Mutating a minibinder against a VCBS repeat-containing protein

The target is a VCBS repeat-containing protein from Hyphomicrobiales, or possibly one domain of it. Its site combines a helical surface, bearing a tryptophan and several charged side chains, with neighbouring strands and loops.

Target sequence: MTIFTLALAWTPVEARTKAAAWVVKEQIAEACDGGRGTIDPVGVIERDLDGDGKSDLILSHDAIFCGDGRFGRSMFCGAQVCSVIFYVRRGGLLKKVGEVLGGGVTIGEGRRPPISMYGHGGQSVSVKWNGKAFE

Starting minibinder, 86 residues: MSKVRYKVTNPFGIDENGNKVTMKEPVIFEADEDIEFEESDFVSFKYDDDDYGDIPAIAFTDLKTGKRYKAKYSDIEPIESVEEAQ

Computed backbone of the complex, before any changes:
Amino acid sequence: MTIFTLALAWTPVEARTKAAAWVVKEQIAEACDGGRGTIDPVGVIERDLDGDGKSDLILSHDAIFCGDGRFGRSMFCGAQVCSVIFYVRRGGLLKKVGEVLGGGVTIGEGRRPPISMYGHGGQSVSVKWNGKAFE
Amino acid sequence: MSKVRYKVTNPFGIDENGNKVTMKEPVIFEADEDIEFEESDFVSFKYDDDDYGDIPAIAFTDLKTGKRYKAKYSDIEPIESVEEAQ
């Protein structure tokens, strides 16, 4: 069953913390106009991003696949780049603190790690927590 | 002892005719700092007023009036410190 193999690659990583699970559910629903969808685990990065020791979240819409699936991309995707949303944990909740357009998100090492992606026109972009926001 | 107040923008409820009513005024509720929201019944709402389809919502009780409301997870934020509440 090829679906079972794909499910093994997908199912265990919808979200690891309950706060991230809520954020992921909400973003898939909005991306897919209330229809069903899934997210590739590479688009859900839980890491301490602002250096406070608590897990934060990066959510990439380029990893969301909507419903009936054959070309069902998030409605927040353009031709080459999609919404990338940054959340920091506050009071047990994940709060949105930034949004950019990008793709191919990767994360470096260390406290307040650099976050790399491709932007419009294919140029590389790197952002990092500066104390108030990701820039 | 670890209670936190949460501020909710755009809370909504169901009126006596079964219609969704979105409140303009923020609502405050109180819960544990490590709040774990249980999934309530799915409700349809959208960003501005019309249904967007079935989007998960969180139910809570208005601290001031005891009325029950629902909201999107993204419309809930913690209020800083107990000092603000005192």

All structures and outcomes here come from computational predictions of the interface, and none is measured.

In the starting model, binder Phe37 and Tyr73 lie against target Trp22 and Leu93, while binder Glu36, Glu39 and Lys72 form salt bridges with target Lys18, Lys25 and Glu30, respectively. Each candidate mutates the current lead, the best binder so far, and is compared with it. The starting design is the first lead.

1. Does Tyr73→Trp weaken or strengthen binding to the target? Prediction: Weakens, by a lot. Binder Tyr73 nestles among target Ala19, Trp22, Val23 and Leu93 and hydrogen-bonds to the backbone of target Leu94. With tryptophan, the binder cannot be placed reliably. The larger ring system, which lacks the hydroxyl, probably fits this spot poorly.

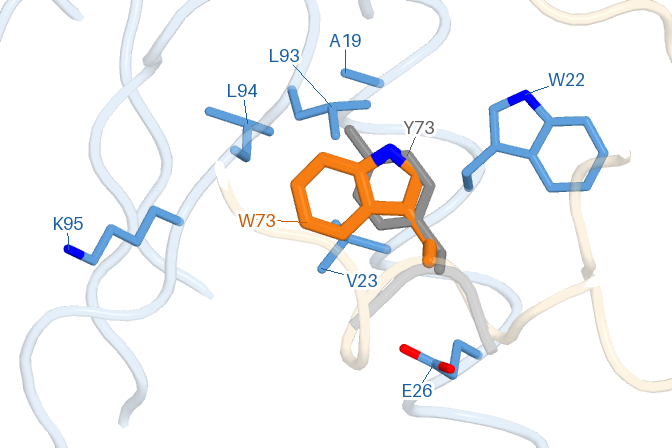
Tyr73→Trp near target Trp22, Leu93 and Leu94, with the old side chain gray, the new one orange and target residues blue. These views use one predicted model apiece and draw its polar contacts as dashes; a bond that most other predictions lack is treated as absent in the text.

2. Can I order Glu36→Arg without worrying about losing binding? Prediction: No, binding likely drops. Glu36, in a binder loop, forms a salt bridge with target Lys18, and the arginine variant has no dependable pose. A positive side chain facing that lysine plausibly turns attraction into repulsion.

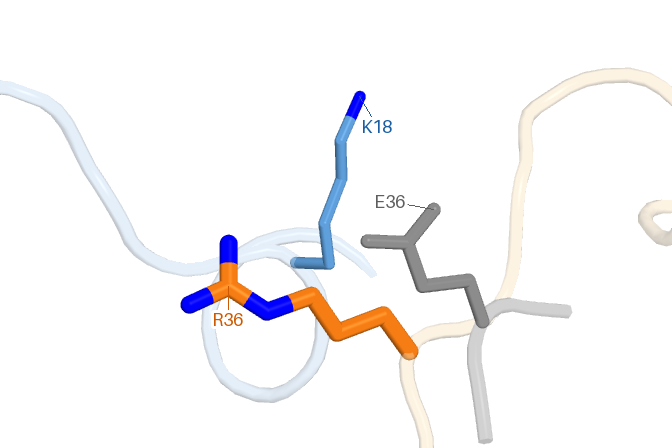
Glu36→Arg beside target Lys18.

3. Would you kindly tell me whether Lys72→His + Glu77→Tyr + Pro78→Ser is a gain or a loss for binding? Prediction: Seemingly a large loss. In the current lead, Lys72 pairs with target Glu30, Glu77 grazes target Leu93 and Lys95, and Pro78 rests on target Arg90 and Gly91. The candidate's placement is uncertain. Mostly neutral histidine may forfeit the salt bridge, but the mutations' effects cannot be separated.

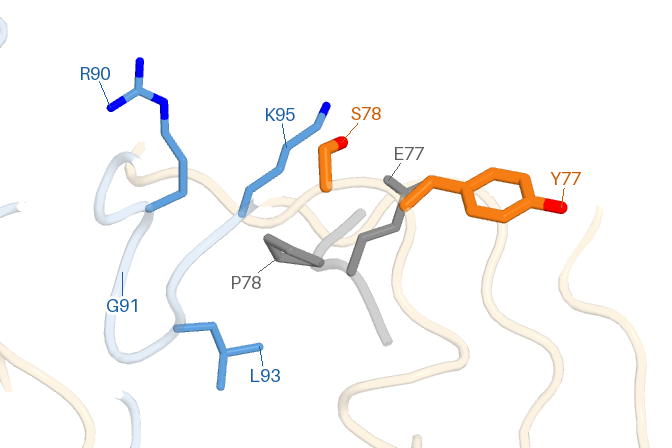
Pro78→Ser and Glu77→Tyr with target Arg90, Gly91, Leu93 and Lys95.

4. Will Glu39→Asp + Ile55→Met + Tyr73→Phe let the binder engage the target more strongly? Prediction: No, less strongly. Binder Met55 still touches target Ala29, but the shorter Asp39 loses target Trp22 and Lys25. Binder Phe73 keeps the ring's packing without the hydrogen bond to target Leu94, and binder Ile76 loses its backbone bond to target Lys95. Any of these losses could contribute.

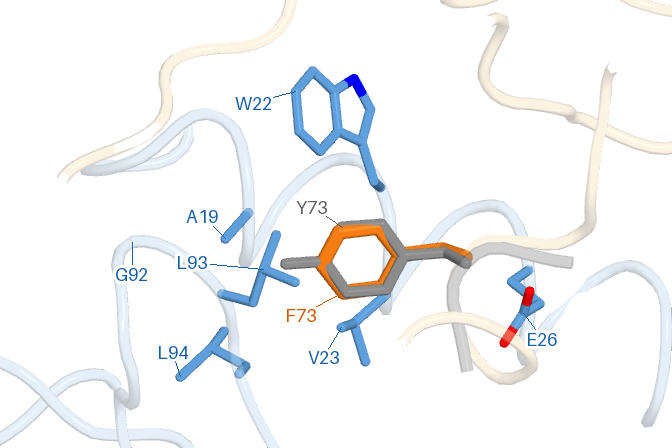
Tyr73→Phe among target Ala19, Trp22, Val23, Leu93 and Leu94.

5. Is Glu38→Ser + Glu77→Gln positive, negative, or null for affinity? Prediction: Null, most likely. Before and after, binder position 38 only brushes target Trp22, as position 77 does target Leu93 and Lys95. Contacts elsewhere are both gained and lost, and neither negative charge seems essential. The current lead stays.

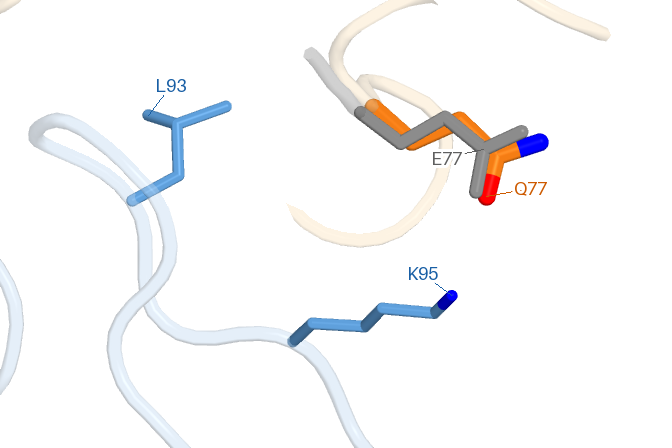
Glu77→Gln beside target Leu93 and Lys95.

6. Does Glu36→Phe + Gly53→Tyr + Ala57→Asp weaken or strengthen binding? Prediction: Weakens, sharply. Binder Gly53 originally skims target Asp33 and Gly34, and binder Ala57 skims target Trp22. No trustworthy pose emerges for the candidate. Phenylalanine cannot keep the salt bridge to target Lys18, though the added bulk at 53 or charge at 57 may also matter.

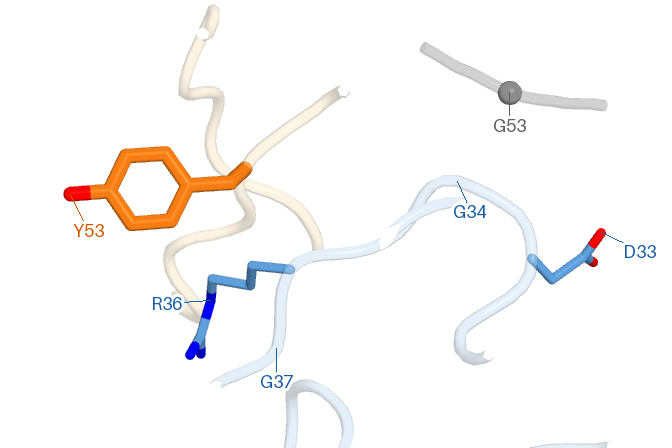
Gly53→Tyr laid onto the earlier design's pose, near target Asp33, Gly34, Arg36 and Gly37.

7. Can I order Tyr47→Val + Pro56→Asn + Tyr73→Ile without worrying about losing binding? Prediction: No, binding likely drops. The binder shifts, and its Asn56 hydrogen-bonds to target Trp22, while its position 47 still has no lasting contact. Binder Ile73 keeps target Leu93 but gives up Ala19, Trp22 and Val23, and binder Lys72 parts from target Glu30. Isoleucine appears unable to cover the surface that tyrosine does.

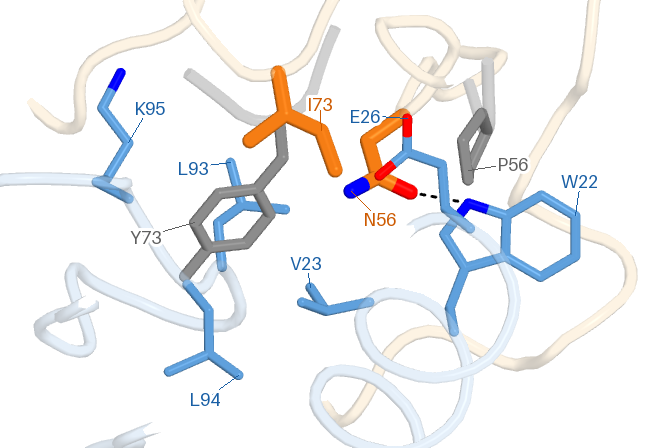
Tyr73→Ile and Pro56→Asn near target Trp22, Glu26 and Leu93, with the old binder laid onto the new pose.

8. In your view, is Phe37→Tyr + Ala57→Phe + Tyr73→Ile a gain or a loss for binding? Prediction: Seemingly a heavy loss. Binder Phe37 and Tyr73 both press on target Trp22 and Leu93, and binder Ala57 lies at the edge of that tryptophan. Changing them together may spoil the hydrophobic fit, but the new pose is too uncertain to show how.

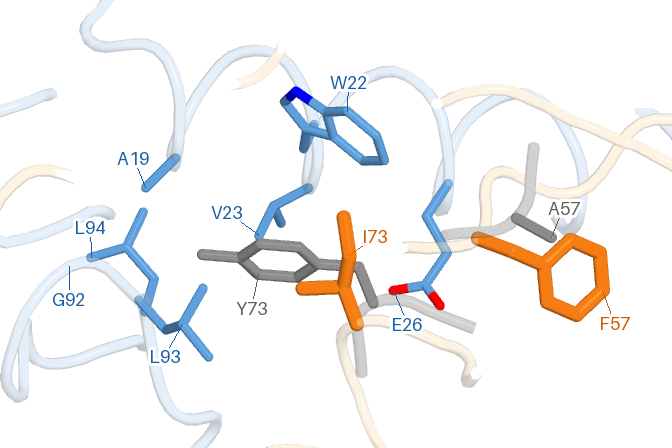
Tyr73→Ile and Ala57→Phe with target Ala19, Trp22, Val23 and Leu93.

9. Will Phe12→Tyr + Gly53→Lys let the binder engage the target more strongly? Prediction: Yes, much more strongly. Lys53, on a binder strand, lies against target Asp33, which glycine hardly reaches, and binder Ile55 gains contact with target Glu30. A positive side chain plausibly suits this acidic patch. Binder position 12 has no stable contact either way, although its contribution is not tested separately. Both mutations carry forward in the new lead.

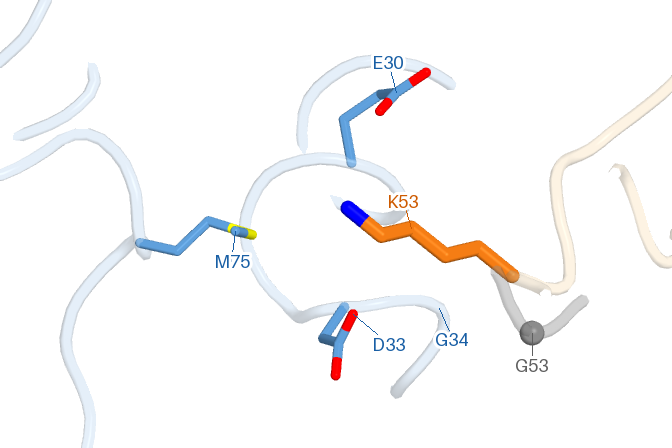
Gly53→Lys near target Glu30, Asp33, Gly34 and Met75.

10. How does Ser74→Ala rate for affinity: positive, negative, or null? Prediction: Strongly negative, most likely. Ser74, in a binder loop, hydrogen-bonds to target Glu26 through its side chain and to target Glu26 and Lys95 through its backbone. Alanine retains only a glancing contact with that lysine. Since the backbone bonds vanish too, the hydroxyl probably helps seat the loop.

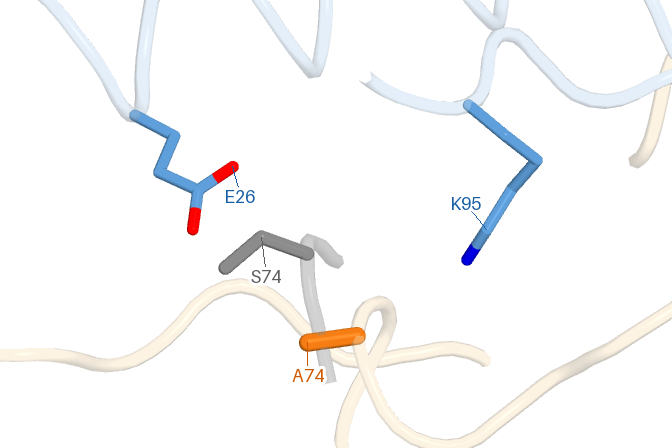
Ser74→Ala with target Glu26 and Lys95.

11. Does Ile35→Met + Glu36→Arg + Tyr73→Ala weaken or strengthen binding? Prediction: Weakens, severely. Binder Ile35 has no regular contact to lose, but Arg36 again brings positive charge toward target Lys18, and alanine removes the ring that spans target Trp22 and Leu93. Those two changes are the likelier causes, though there is no reliable pose to inspect.

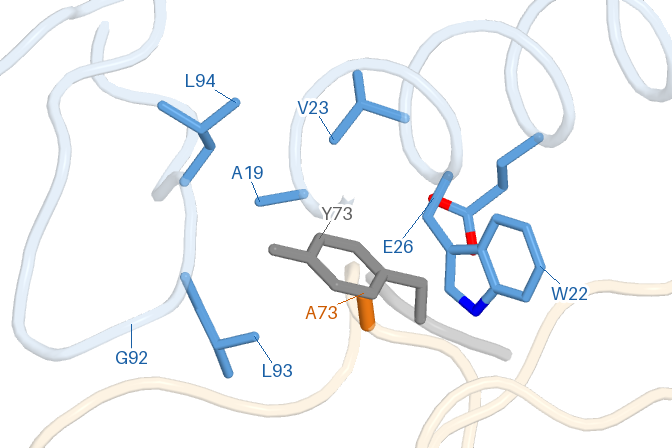
Tyr73→Ala among target Ala19, Trp22, Val23 and Leu93.

12. Can I order Ile76→Phe without worrying about losing binding? Prediction: Yes, binding should improve. This binder strand position keeps its backbone hydrogen bond to target Lys95 but stops packing against target Leu93, so the contacts do not explain the gain. Phe76 becomes part of the current lead.

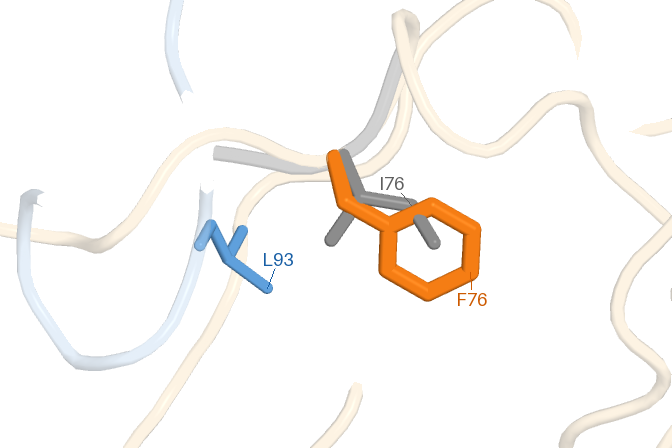
Ile76→Phe beside target Leu93.

13. Would you call Tyr47→Asn + Ile55→Val + Ala57→Val a gain or a loss for binding? Prediction: Seemingly a large loss. In the current lead, Tyr47 touches and hydrogen-bonds to target Glu30, while Ile55 covers target Glu26, Ala29 and Glu30. Their smaller replacements lose nearly all of this, and binder position 57 stays marginal. A new salt bridge from binder Lys53 to target Glu30 apparently cannot make up for the lost reach.

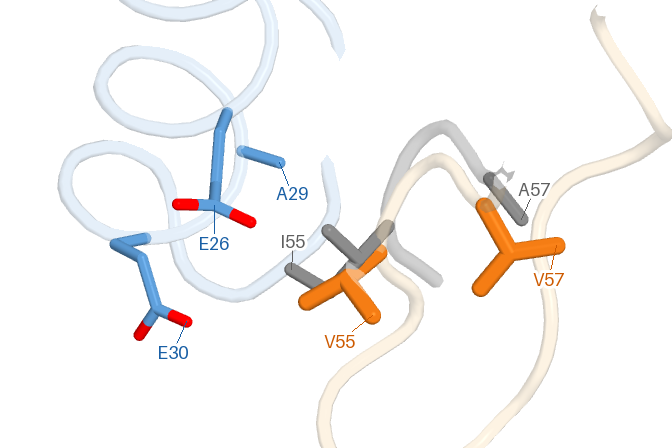
Ile55→Val and Ala57→Val with target Glu26, Ala29 and Glu30.

14. Will Asp75→Asn + Pro78→Glu let the binder engage the target more strongly? Prediction: No, about as strongly. Binder Glu78 trades proline's packing against target Leu93 and Lys95 for a hydrogen bond to the backbone of target Gly92. Binder Lys72 gains a salt bridge to target Glu30 as binder Glu77 loses one to target Lys95, and binder position 75 stays uninvolved. The exchanges seem to cancel, and the current lead is unchanged.

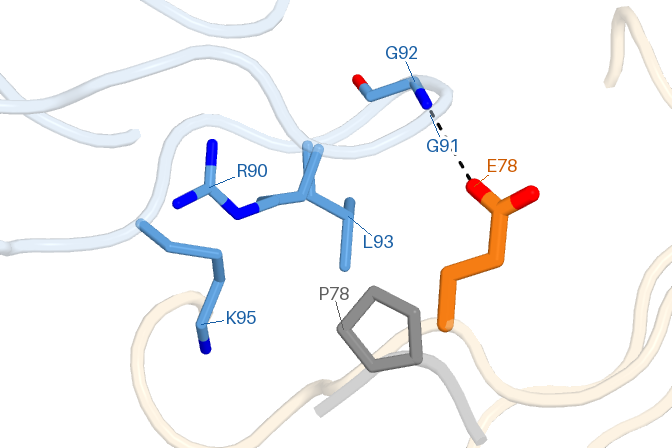
Pro78→Glu near target Gly92, Leu93 and Lys95.

15. Is Phe37→Asn + Tyr47→Thr positive, negative, or null for affinity? Prediction: Very negative, most likely. Binder Asn37 hydrogen-bonds to target Lys18 instead of covering target Trp22 and Leu93, and binder Thr47 loses target Glu30. The salt bridges from binder Glu36 and Glu39 also disappear. Small polar groups seem poor substitutes for these rings, though neither mutation is tested alone.

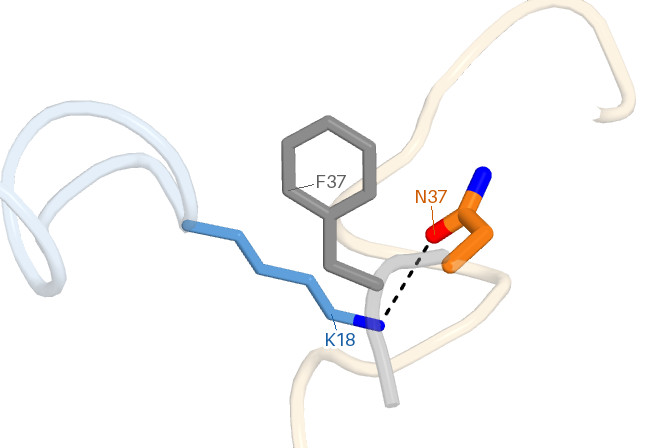
Phe37→Asn beside target Lys18, with the old binder laid onto the new pose.

16. Does Lys53→Asn + Ile58→Phe + Glu77→Asp weaken or strengthen binding? Prediction: Weakens, greatly. Binder Asn53 leaves target Asp33 for a backbone-to-backbone hydrogen bond with target Gly34. Binder Phe58 and Asp77 keep their respective target partners, Trp22 and Lys95. However, the binder moves, breaking its Glu36 salt bridge to target Lys18 and its Tyr47 contacts with target Glu30. The contacts it gains elsewhere apparently fall short.

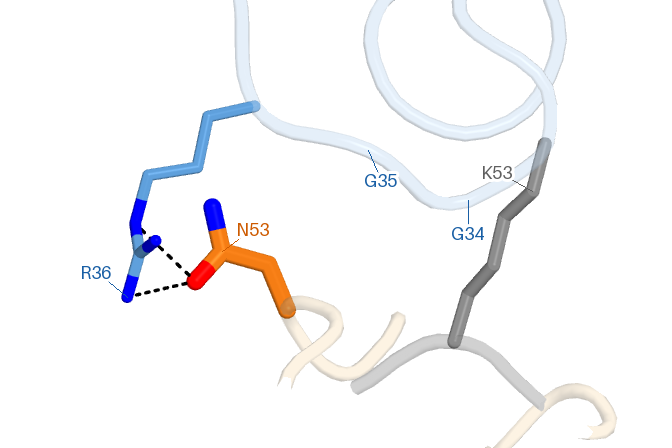
Lys53→Asn near target Gly34, Gly35 and Arg36, with the old binder laid onto the new pose.

17. Can I order Phe42→Pro + Pro78→Glu + Ser81→Thr without worrying about losing binding? Prediction: Yes, binding should improve. Binder Glu78 again swaps packing against target Leu93 and Lys95 for a bond to the backbone of target Gly92. Binder positions 42 and 81 have no persistent contact before or after. Because the same bond accompanies no gain in candidate 14, the contacts leave the cause open. All three mutations enter the current lead.

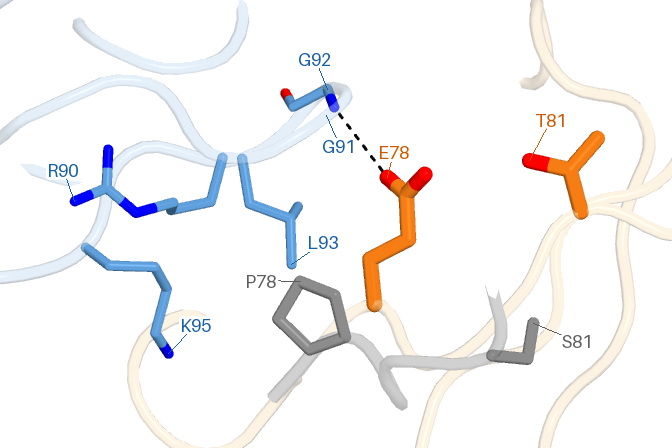
Pro78→Glu and Ser81→Thr with target Arg90, Gly92, Leu93 and Lys95.

18. Would you kindly tell me whether Glu36→Gly + Lys53→Asp is a gain or a loss for binding? Prediction: Seemingly a loss. Glycine removes the salt bridge to target Lys18, and binder Asp53 scarcely reaches target Asp33, perhaps because the two acids repel. Binder Tyr47 also lets go of target Glu30. Either mutation could be responsible, and neither is kept.

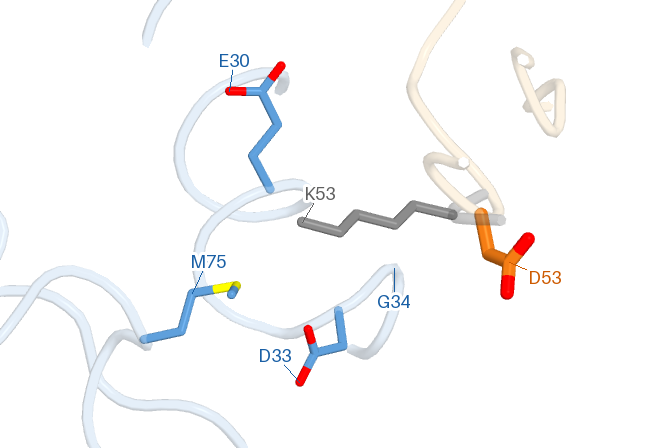
Lys53→Asp near target Glu30, Asp33, Gly34 and Met75.

The best design overall is candidate 17, which carries Phe12→Tyr + Phe42→Pro + Gly53→Lys + Ile76→Phe + Pro78→Glu + Ser81→Thr. Its interface is confidently modelled, and it is predicted to bind far better than the starting design.

Final sequence: MSKVRYKVTNPYGIDENGNKVTMKEPVIFEADEDIEFEESDPVSFKYDDDDYKDIPAIAFTDLKTGKRYKAKYSDFEEIETVEEAQ

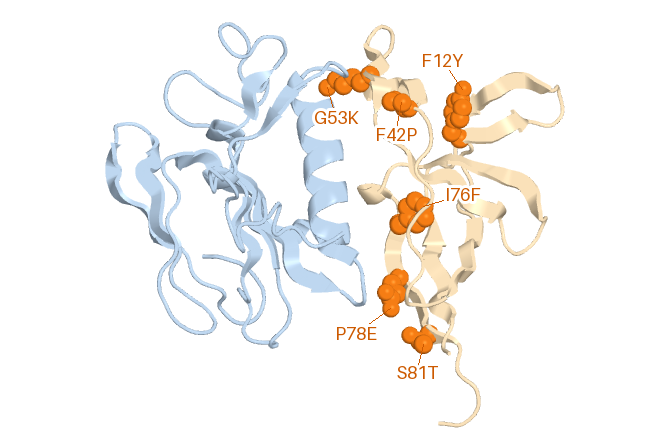
The whole final complex, with the target pale blue, the binder pale orange and side chains that differ from the start as orange spheres.

What does this target want from a binder? The predictions favor aromatic rings against target Trp22 and Leu93: phenylalanine at binder position 37 and tyrosine at 73, whose hydroxyl also reaches the backbone of target Leu94. They favor serine at binder position 74 for hydrogen bonding to target Glu26, and glutamates at 36 and 39 opposite target Lys18 and Lys25. Toward the target's acidic Glu30 and Asp33, they favor the long side chains of binder Tyr47, Ile55 and positively charged Lys53. Binder Phe76 also helps, for reasons that remain unclear. Only positions 36, 73, 74 and 76 are tested singly, so the other preferences are more tentative.

The predictions argue against enlarging or shrinking binder Tyr73, removing the hydroxyl of binder Ser74, and placing positive charge opposite target Lys18. Less directly, they discourage shortening the side chains at binder positions 37, 39, 47 and 55, or setting an acid at position 53 beside target Asp33.